The starting design is an antibody Fv modelled against an antibiotic biosynthesis monooxygenase from Nocardia, lying across the target's helices and neighbouring strands. Every structure here is a prediction, and each verdict on binding comes from assessing those modelled interfaces, not from experiment.

Target: MTNLVVVARVSATPADADELERRLRLLSDASKTEPGCLEYEVFRSSEHPERFVSIEKYTDADAFAAHRETEHFHSIGLAQVIPMLATRDIQVYPADSRLG

Starting design: VH: QVQLVQSGAEVKKPGASVKVSCKASGYTLSHSPAHWVRQAPGQGLEWMGTIGPVLGTANYAQKFQGRVSMTRDTSTSTVYMELSSLRYEDTAVYYCARVAPFIIGKPGDDLLLGLPYWGQGTLVTVSS VL: QSVLTQPASVSGSPGQSITISCTGTSSDVGRYDVVSWYQQHPGKAPKLMIYEDKRRASGVSSRFSGSKSGNTASLTISGLQAEDEADYYCFSYISYMRYVFGGGTKLTVL

Co-folded model of the target and the binder:
Amino acid sequence: MTNLVVVARVSATPADADELERRLRLLSDASKTEPGCLEYEVFRSSEHPERFVSIEKYTDADAFAAHRETEHFHSIGLAQVIPMLATRDIQVYPADSRLG
Amino acid sequence: QVQLVQSGAEVKKPGASVKVSCKASGYTLSHSPAHWVRQAPGQGLEWMGTIGPVLGTANYAQKFQGRVSMTRDTSTSTVYMELSSLRYEDTAVYYCARVAPFIIGKPGDDLLLGLPYWGQGTLVTVSS
Amino acid sequence: QSVLTQPASVSGSPGQSITISCTGTSSDVGRYDVVSWYQQHPGKAPKLMIYEDKRRASGVSSRFSGSKSGNTASLTISGLQAEDEADYYCFSYISYMRYVFGGGTKLTVL
């Protein structure tokens, strides 16, 4: 089984950008407690400060499925992050670098 | 083309049990939750419970706690619902439904708990 | 336990718009943006129409739209057609791994 990389691109209105950052940090901190979550980092665009990306790595597809079933994904992700988003684009890739 | 195919109709006596299966065909549904929903004749949809795709953790509506068991077989992409101690009131069509999975390697719709995939329904009739 | 309240029936004439409400609480419908709506014709499985309060499912006519204000989600059908006559259900997450359907609304097209 190949590790999975998740690239989650999200944005808010400019007025909500600082709050979105705070909520993304809460989700990141909680997600790092999952045994199958290998990496989780949140980046804020320097050119477009209302835009964020999280780069996440999971041991396999089961681990990412489990991430989406956790209590913190529901209580922080569903309850706090998703309602304030203007855009959301989640892409999932195999982490194997043989192809780039 | 994702399809959920359920086992066929059953007639049971009061006090018996029934086990309904729901097999996914097509891509990647093994990583999405499954829900069981029933509908008695002339009545609305009633959520019975959910089973997770990975650990097989199930959560049931309180009404069914103690009488329902939901399980999965990942090797066959099949989920099961078993309802015991059947009563006449359990006569209903039983549906399985599944959340859209994430798609590896290409863009996909993230339906976020919406249920785009439904089985055809299984009529369970409880009669003497 | 949480209950989602829908009107038992609504009716409209062809070409009109109608709205079906789904009222929950500040702990479910008002807290999460995950209300979905299902259409069910007699003898058929439900069909997903709207998810995440307002997003249309693939292949669903733009005549269907969803919205939410406070603790009430709404499904609006514009330009009513005879084939829109069906039962409609809202569905929501209410707490971790717990979900509920609304009681359903029969739409009659006169």
């Amino acid at each position: 089984m190949t590790n999975l990389v998740v690239v989650a691109r999200v944005s808010a209105t400019p007025a909500d950008a600082d709050e979105l950052e705070r909520r993304l940090r809460l989700l990141s901190d909680a997600s790092k407690t999952e045994p199958g979550c290998l990496e989780y980092e949140v980046f804020r665009s320097s050119e477009h400060p209302e835009r964020f990306v999280s780069i996440e790595k999971y041991t396999d597809a089961d681990a990412f499925a489990a991430h989406r079933e956790t209590e913190h994904f529901h209580s922080i992700g569903l309850a706090q992050v998703i309602p304030m988003l203007a855009t959301r684009d989640i892409q999932v890739y195999p982490a194997d670098s043989r192809l780039g | 083309q994702v399809q959920l195919v359920q086992s066929g109709a059953e007639v049971k006596k009061p006090g018996a049990s029934v086990k309904v299966s729901c097999k996914a065909s097509g891509y990647t549904l093994s990583h999405s939750p499954a829900h069981w929903v029933r509908q008695a004749p002339g009545q609305g949809l009633e959520w019975m419970g959910t089973i997770g795709p990975v650990l097989g953790t199930a959560n049931y509506a309180q009404k069914f706690q103690g009488r329902v068991s939901m399980t999965r077989d990942t090797s066959t992409s099949t989920v099961y619902m078993e309802l015991s101690s059947l009563r006449y009131e359990d006569t209903a069509v039983y549906y399985c439904a599944r959340v859209a999975p994430f798609i590896i390697g290409k863009p996909g719709d993230d339906l976020l708990l919406g249920l785009p995939y439904w089985g055809q329904g299984t009529l369970v009739t409880v009669s003497s | 336990q949480s209950v989602l309240t829908q009107p038992a029936s609504v009716s409209g004439s062809p070409g009109q718009s109608i709205t079906i409400s789904c009222t929950g609480t500040s702990s479910d419908v008002g807290r999460y943006d995950v209300v979905s709506w299902y259409q069910q014709h007699p003898g058929k499985a439900p069909k997903l129409m709207i998810y995440e309060d307002k997003r249309r499912a693939s292949g669903v006519s733009s005549r269907f739209s969803g919205s939410k204000s406070g603790n009430t989600a709404s499904l609006t059908i514009s330009g009513l057609q005879a084939e829109d006559e069906a039962d409609y259900y809202c569905f929501s997450y209410i707490s971790y791994m717990r979900y509920v359907f609304g009681g359903g609304t029969k739409l009659t097209v006169l």

Numbering is sequential along each chain. In CDR-H3, heavy F102 rests on target A61, F64, A65 and V92, and heavy D110 forms salt bridges with target R68 and R88. The light chain covers target H74, A79 and P83. Each round modifies the reference, the best design so far.

Round 1 makes light M97R, at a CDR-L3 position with no steady target contact. The change is expected to enhance affinity and enters the reference. The arginine makes no steady contact either, so any benefit is probably indirect. Elsewhere, light R31 gains a salt bridge to target D16.

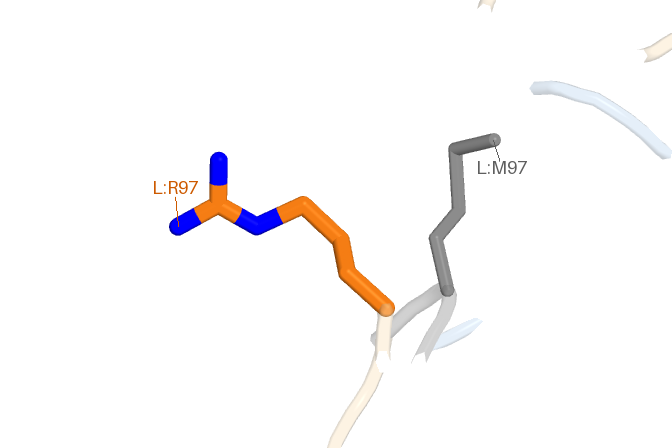
Light M97R, with no target residue near enough to draw; close-ups show old side chains in gray, new ones in orange and target residues in blue. Throughout, dashed lines are the polar contacts of just the one model drawn; the text goes by what most predictions agree on, which may be fewer bonds.

Round 2 pairs heavy L112W with light Y99L. The leucine lies against target R68, F73, L78 and R88, while the tyrosine grazes target H74 and L78. The pair is predicted to be harmful. Tryptophan only brushes R88, the new leucine has no steady contact, and heavy D110 loses its bridge to R68. The large ring may not fit, though either change could be responsible.

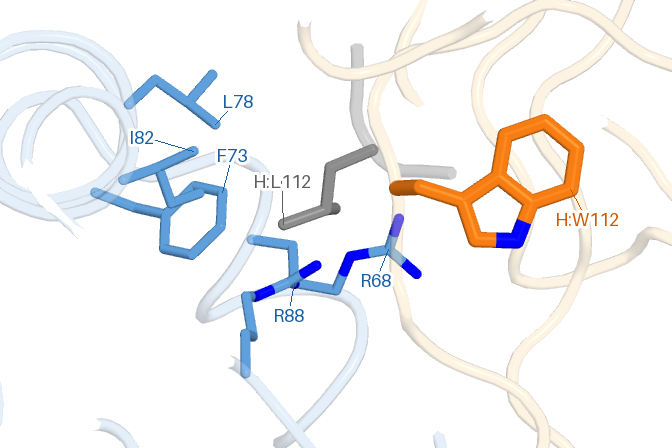
Heavy L112W with target R68, F73, L78, I82 and R88.

Round 3 tries heavy L112V alone, replacing that same leucine. This is expected to reduce affinity sharply. Valine keeps target F73 and L78 but no longer reaches R68 or R88, suggesting that it is too short to fill the site.

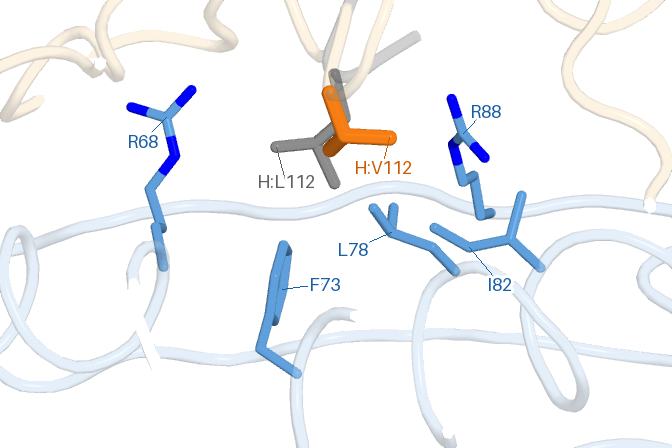
Heavy L112V with target R68, F73, L78, I82 and R88.

In round 4, heavy F102W replaces a ring that sits on target A61, F64 and A65. The prediction is that it is harmful. Tryptophan keeps F64 but trades the alanines for target R68 and V92, and heavy I104 leaves target L4. The extra bulk may displace the loop.

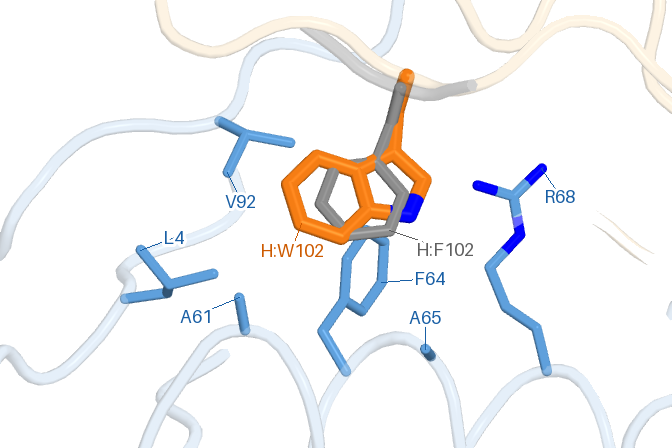
Heavy F102W with target A61, F64, A65, R68 and V92.

Round 5 combines heavy G56R, light Y32Q and light Y93Q. In the reference, the glycine's backbone hydrogen-bonds to target E69, light Y32 touches target R23, P83 and M84, and light Y93 touches target L78 and A79. Together they are expected to enhance affinity, and all are carried forward. Heavy R56 lies against E69, light Q32 has no steady contact, and light Q93 hydrogen-bonds to target H74. An amide is a plausible partner for histidine, but no single change can be credited.

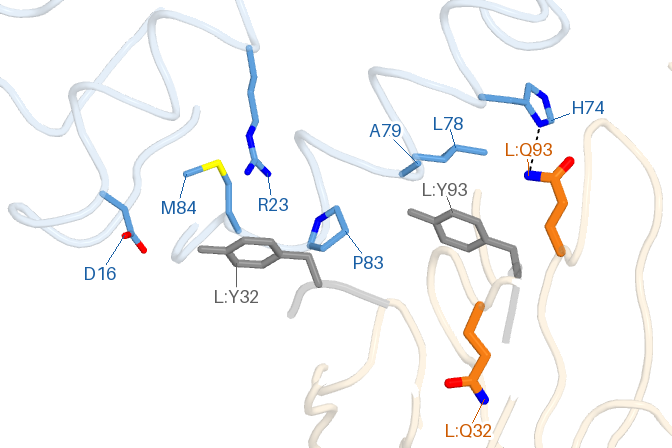
Light Y93Q and Y32Q with target R23, H74, L78, A79, P83 and M84.

Round 6 is heavy P53R, at a CDR-H2 proline touching target E69. It is predicted to be harmless, with no clear gain, so the reference stays. Arginine rests on target A65 and bonds to E69 through its backbone. No salt bridge forms, which may be why the charge adds little.

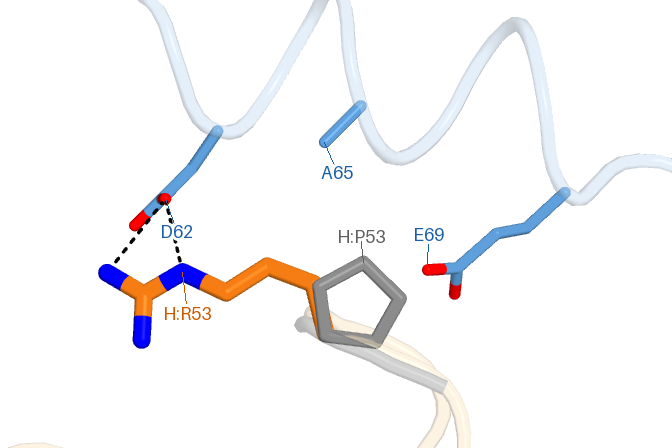
Heavy P53R with target D62, A65 and E69.

Round 7 brings heavy R56H, F102Y and G105F. The arginine touches target E69, the phenylalanine covers target A61, F64, A65 and V92, and the glycine bonds backbone to backbone with V92. A large reduction in affinity is expected. Histidine still touches E69 and tyrosine hydrogen-bonds to it, but heavy F105 loses the V92 bond and heavy I104 leaves target L4 and P94. Disrupted pairing with the strand is one possible cause.

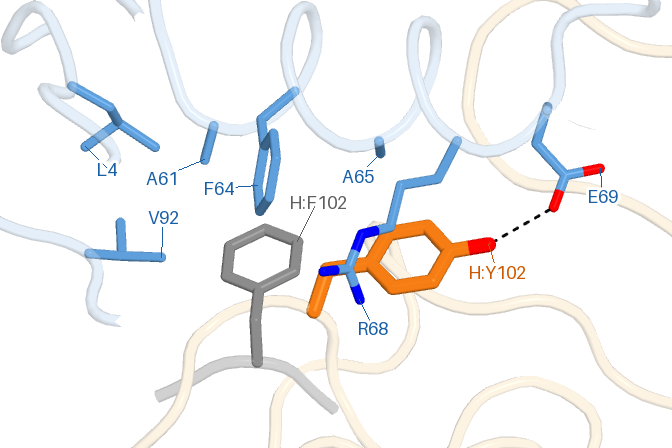
Heavy F102Y with target A61, F64, A65, R68, E69 and V92.

Round 8 makes heavy D110Y, heavy L112V and light Y99H. The aspartate bridges target R68 and R88, the leucine touches target F73, L78 and R88, and the tyrosine skims target H74. This set is predicted to be very harmful. Heavy Y110 lies on target I90 and V92 without either salt bridge, valine keeps only L78, and histidine has no steady contact. Losing the charge pairing probably hurts, although L112V alone already carries a large predicted cost.

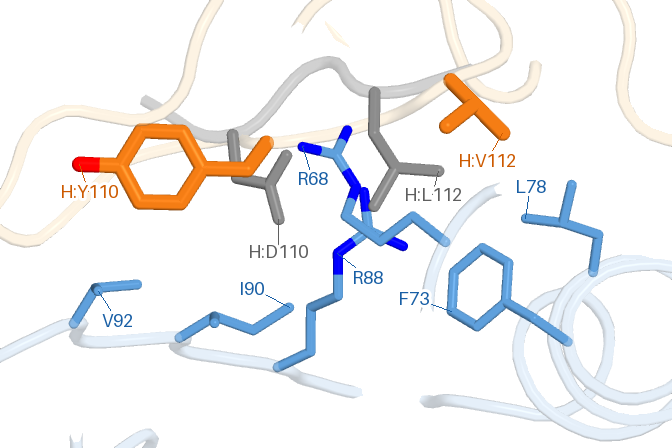
Heavy D110Y and L112V with target R68, F73, L78, R88, I90 and V92.

In round 9, light R55S replaces a CDR-L2 arginine that hydrogen-bonds to the backbone of target A86. Affinity is expected to fall. Serine makes no steady contact, and light E52 loses target I82. The arginine's reach may matter, even though some models put it near the like charge of target R88.

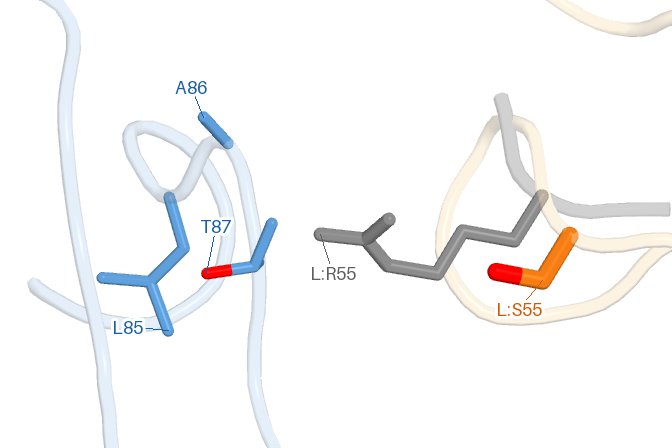
Light R55S with target L85, A86 and T87.

Round 10 tests heavy F102V, at the ring covering target A61, F64, A65 and V92. The models predict it to be very harmful. Valine touches only F64, and heavy I104 slips off target P94. A short side chain that branches next to the backbone may suit this loop position poorly.

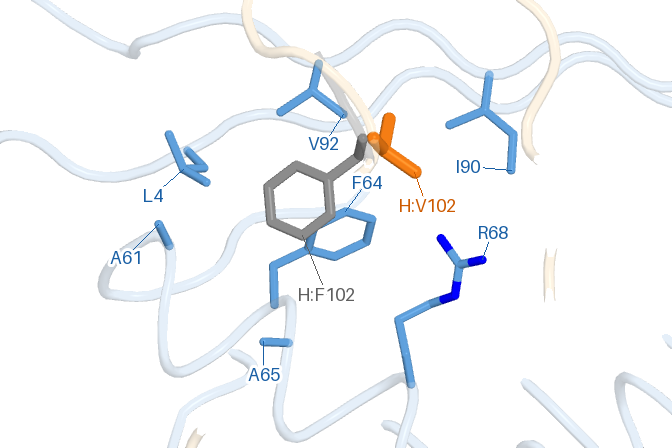
Heavy F102V with target A61, F64, A65 and V92.

Round 11 joins heavy L111I, at a position with no steady target contact, to light D53N, where the aspartate grazes target P83. The pair is predicted to be helpful and becomes part of the reference. Neither new residue holds a steady contact, so the contacts do not explain the gain.

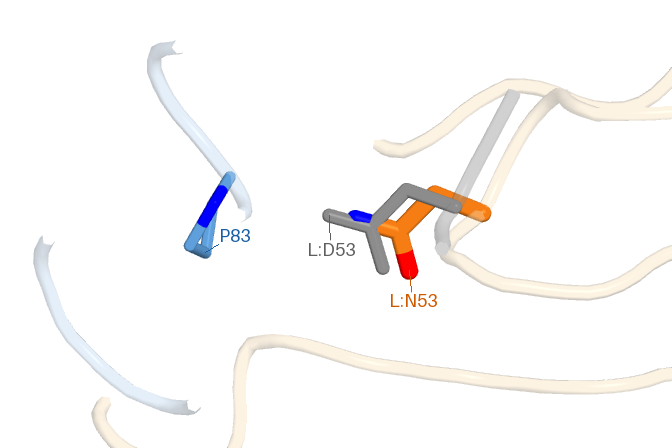
Light D53N with target P83.

Round 12 makes heavy L55I, heavy G105T and light R55I. The leucine touches target E69 and bonds to it through its backbone, the glycine pairs with target V92, and the arginine sits near target R88. The combination is expected to reduce affinity greatly. The models settle on no reliable placement of the antibody, so the cause cannot be traced.

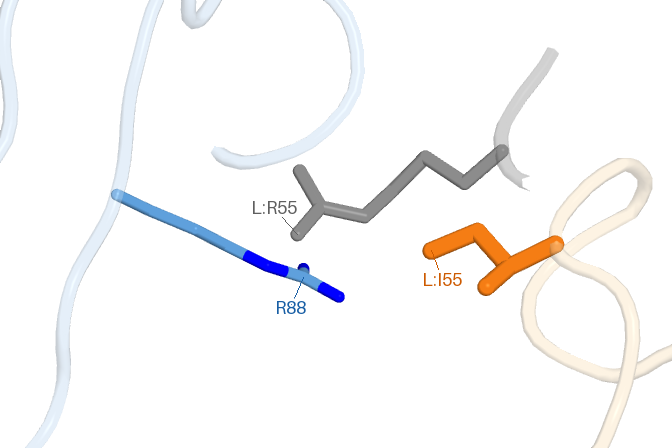
Light R55I with target R88.

Round 13 combines heavy P53L, at the proline on target E69, with heavy L112V, at the leucine now on target F73, L78 and I82. These changes are predicted to be harmful. Heavy L53 makes a backbone bond to E69, while valine loses I82, again consistent with a side chain that is too short.

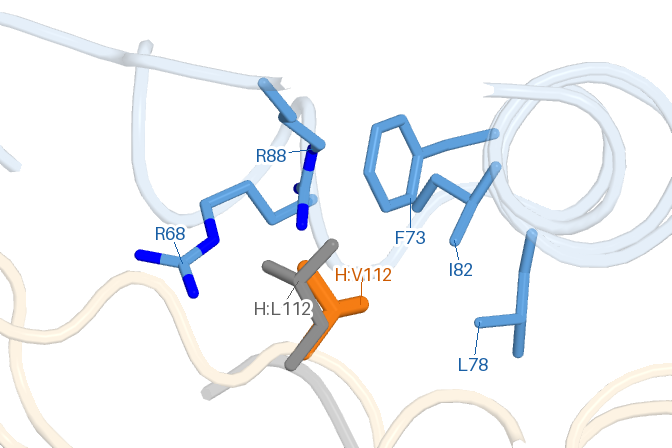
Heavy L112V with target R68, F73, L78, I82 and R88.

Round 14 brings heavy V54I, F102L and I103T. The valine touches target D62, A65, A66 and E69, the phenylalanine spans target A61, F64, A65, R68 and V92, and the isoleucine brushes V92. Affinity is expected to stay about level, and the reference is unchanged. Heavy I54 and T103 keep the old contacts, while leucine touches only F64. Valine did likewise in round 10, so lost contacts alone cannot explain its result. Leucine's shape may fit better, or the accompanying changes may compensate.

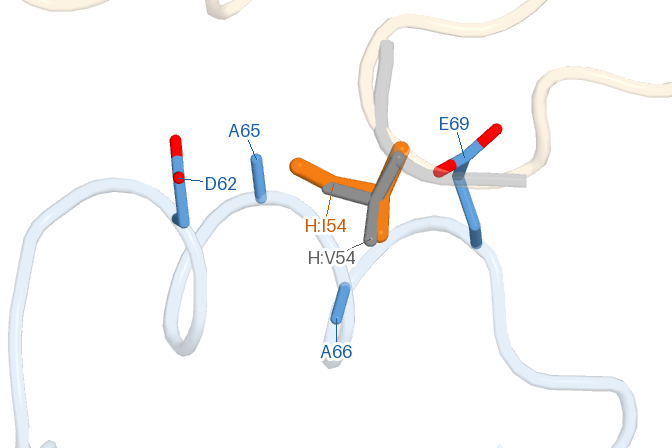
Heavy V54I with target D62, A65, A66 and E69.

Round 15 makes heavy G105D, light D33Q and light V34A, whose old residues meet target V92, A79 and P83 respectively. They are predicted to be severely harmful. No dependable binding arrangement emerges. Every replacement of heavy G105 comes with a large predicted loss, hinting that glycine's small size or flexibility matters, but none is tested alone.

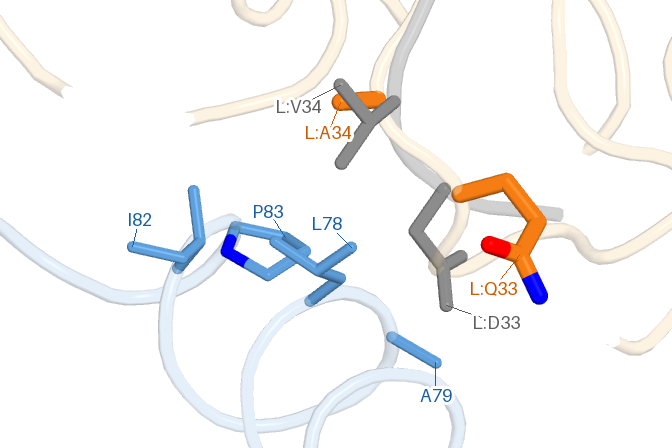
Light D33Q and V34A, laid onto the reference pose, with target L78, A79, I82 and P83.

The best design is the reference from round 11, carrying heavy G56R and L111I and light Y32Q, D53N, Y93Q and M97R. Its interface is modelled confidently, and its predicted affinity is much better than that of the start.

Best design: VH: QVQLVQSGAEVKKPGASVKVSCKASGYTLSHSPAHWVRQAPGQGLEWMGTIGPVLRTANYAQKFQGRVSMTRDTSTSTVYMELSSLRYEDTAVYYCARVAPFIIGKPGDDILLGLPYWGQGTLVTVSS VL: QSVLTQPASVSGSPGQSITISCTGTSSDVGRQDVVSWYQQHPGKAPKLMIYENKRRASGVSSRFSGSKSGNTASLTISGLQAEDEADYYCFSQISYRRYVFGGGTKLTVL

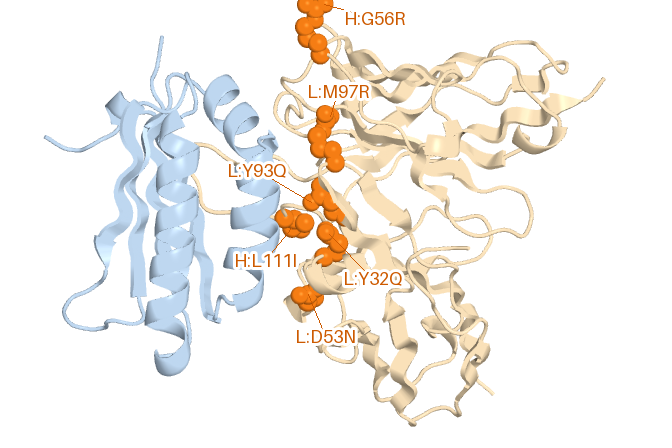
The whole final complex, with the target pale blue, the binder pale orange and side chains that differ from the start as orange spheres.

Against this target, the predictions favor a CDR-H3 with well-fitted hydrophobic side chains: leucine at heavy 112 for target F73, L78 and I82, and phenylalanine, or possibly leucine, at heavy 102 for the patch around target F64. Valine and tryptophan are best avoided at both. With less direct evidence, they favor an acid at heavy 110 for target R68 and R88, and glycine at heavy 105 for backbone pairing with target V92. They prefer arginine to serine at light 55 and to methionine at light 97. Glutamine at light 93 appears to suit target H74, while heavy 53, beside target E69, tolerates arginine without a predicted gain.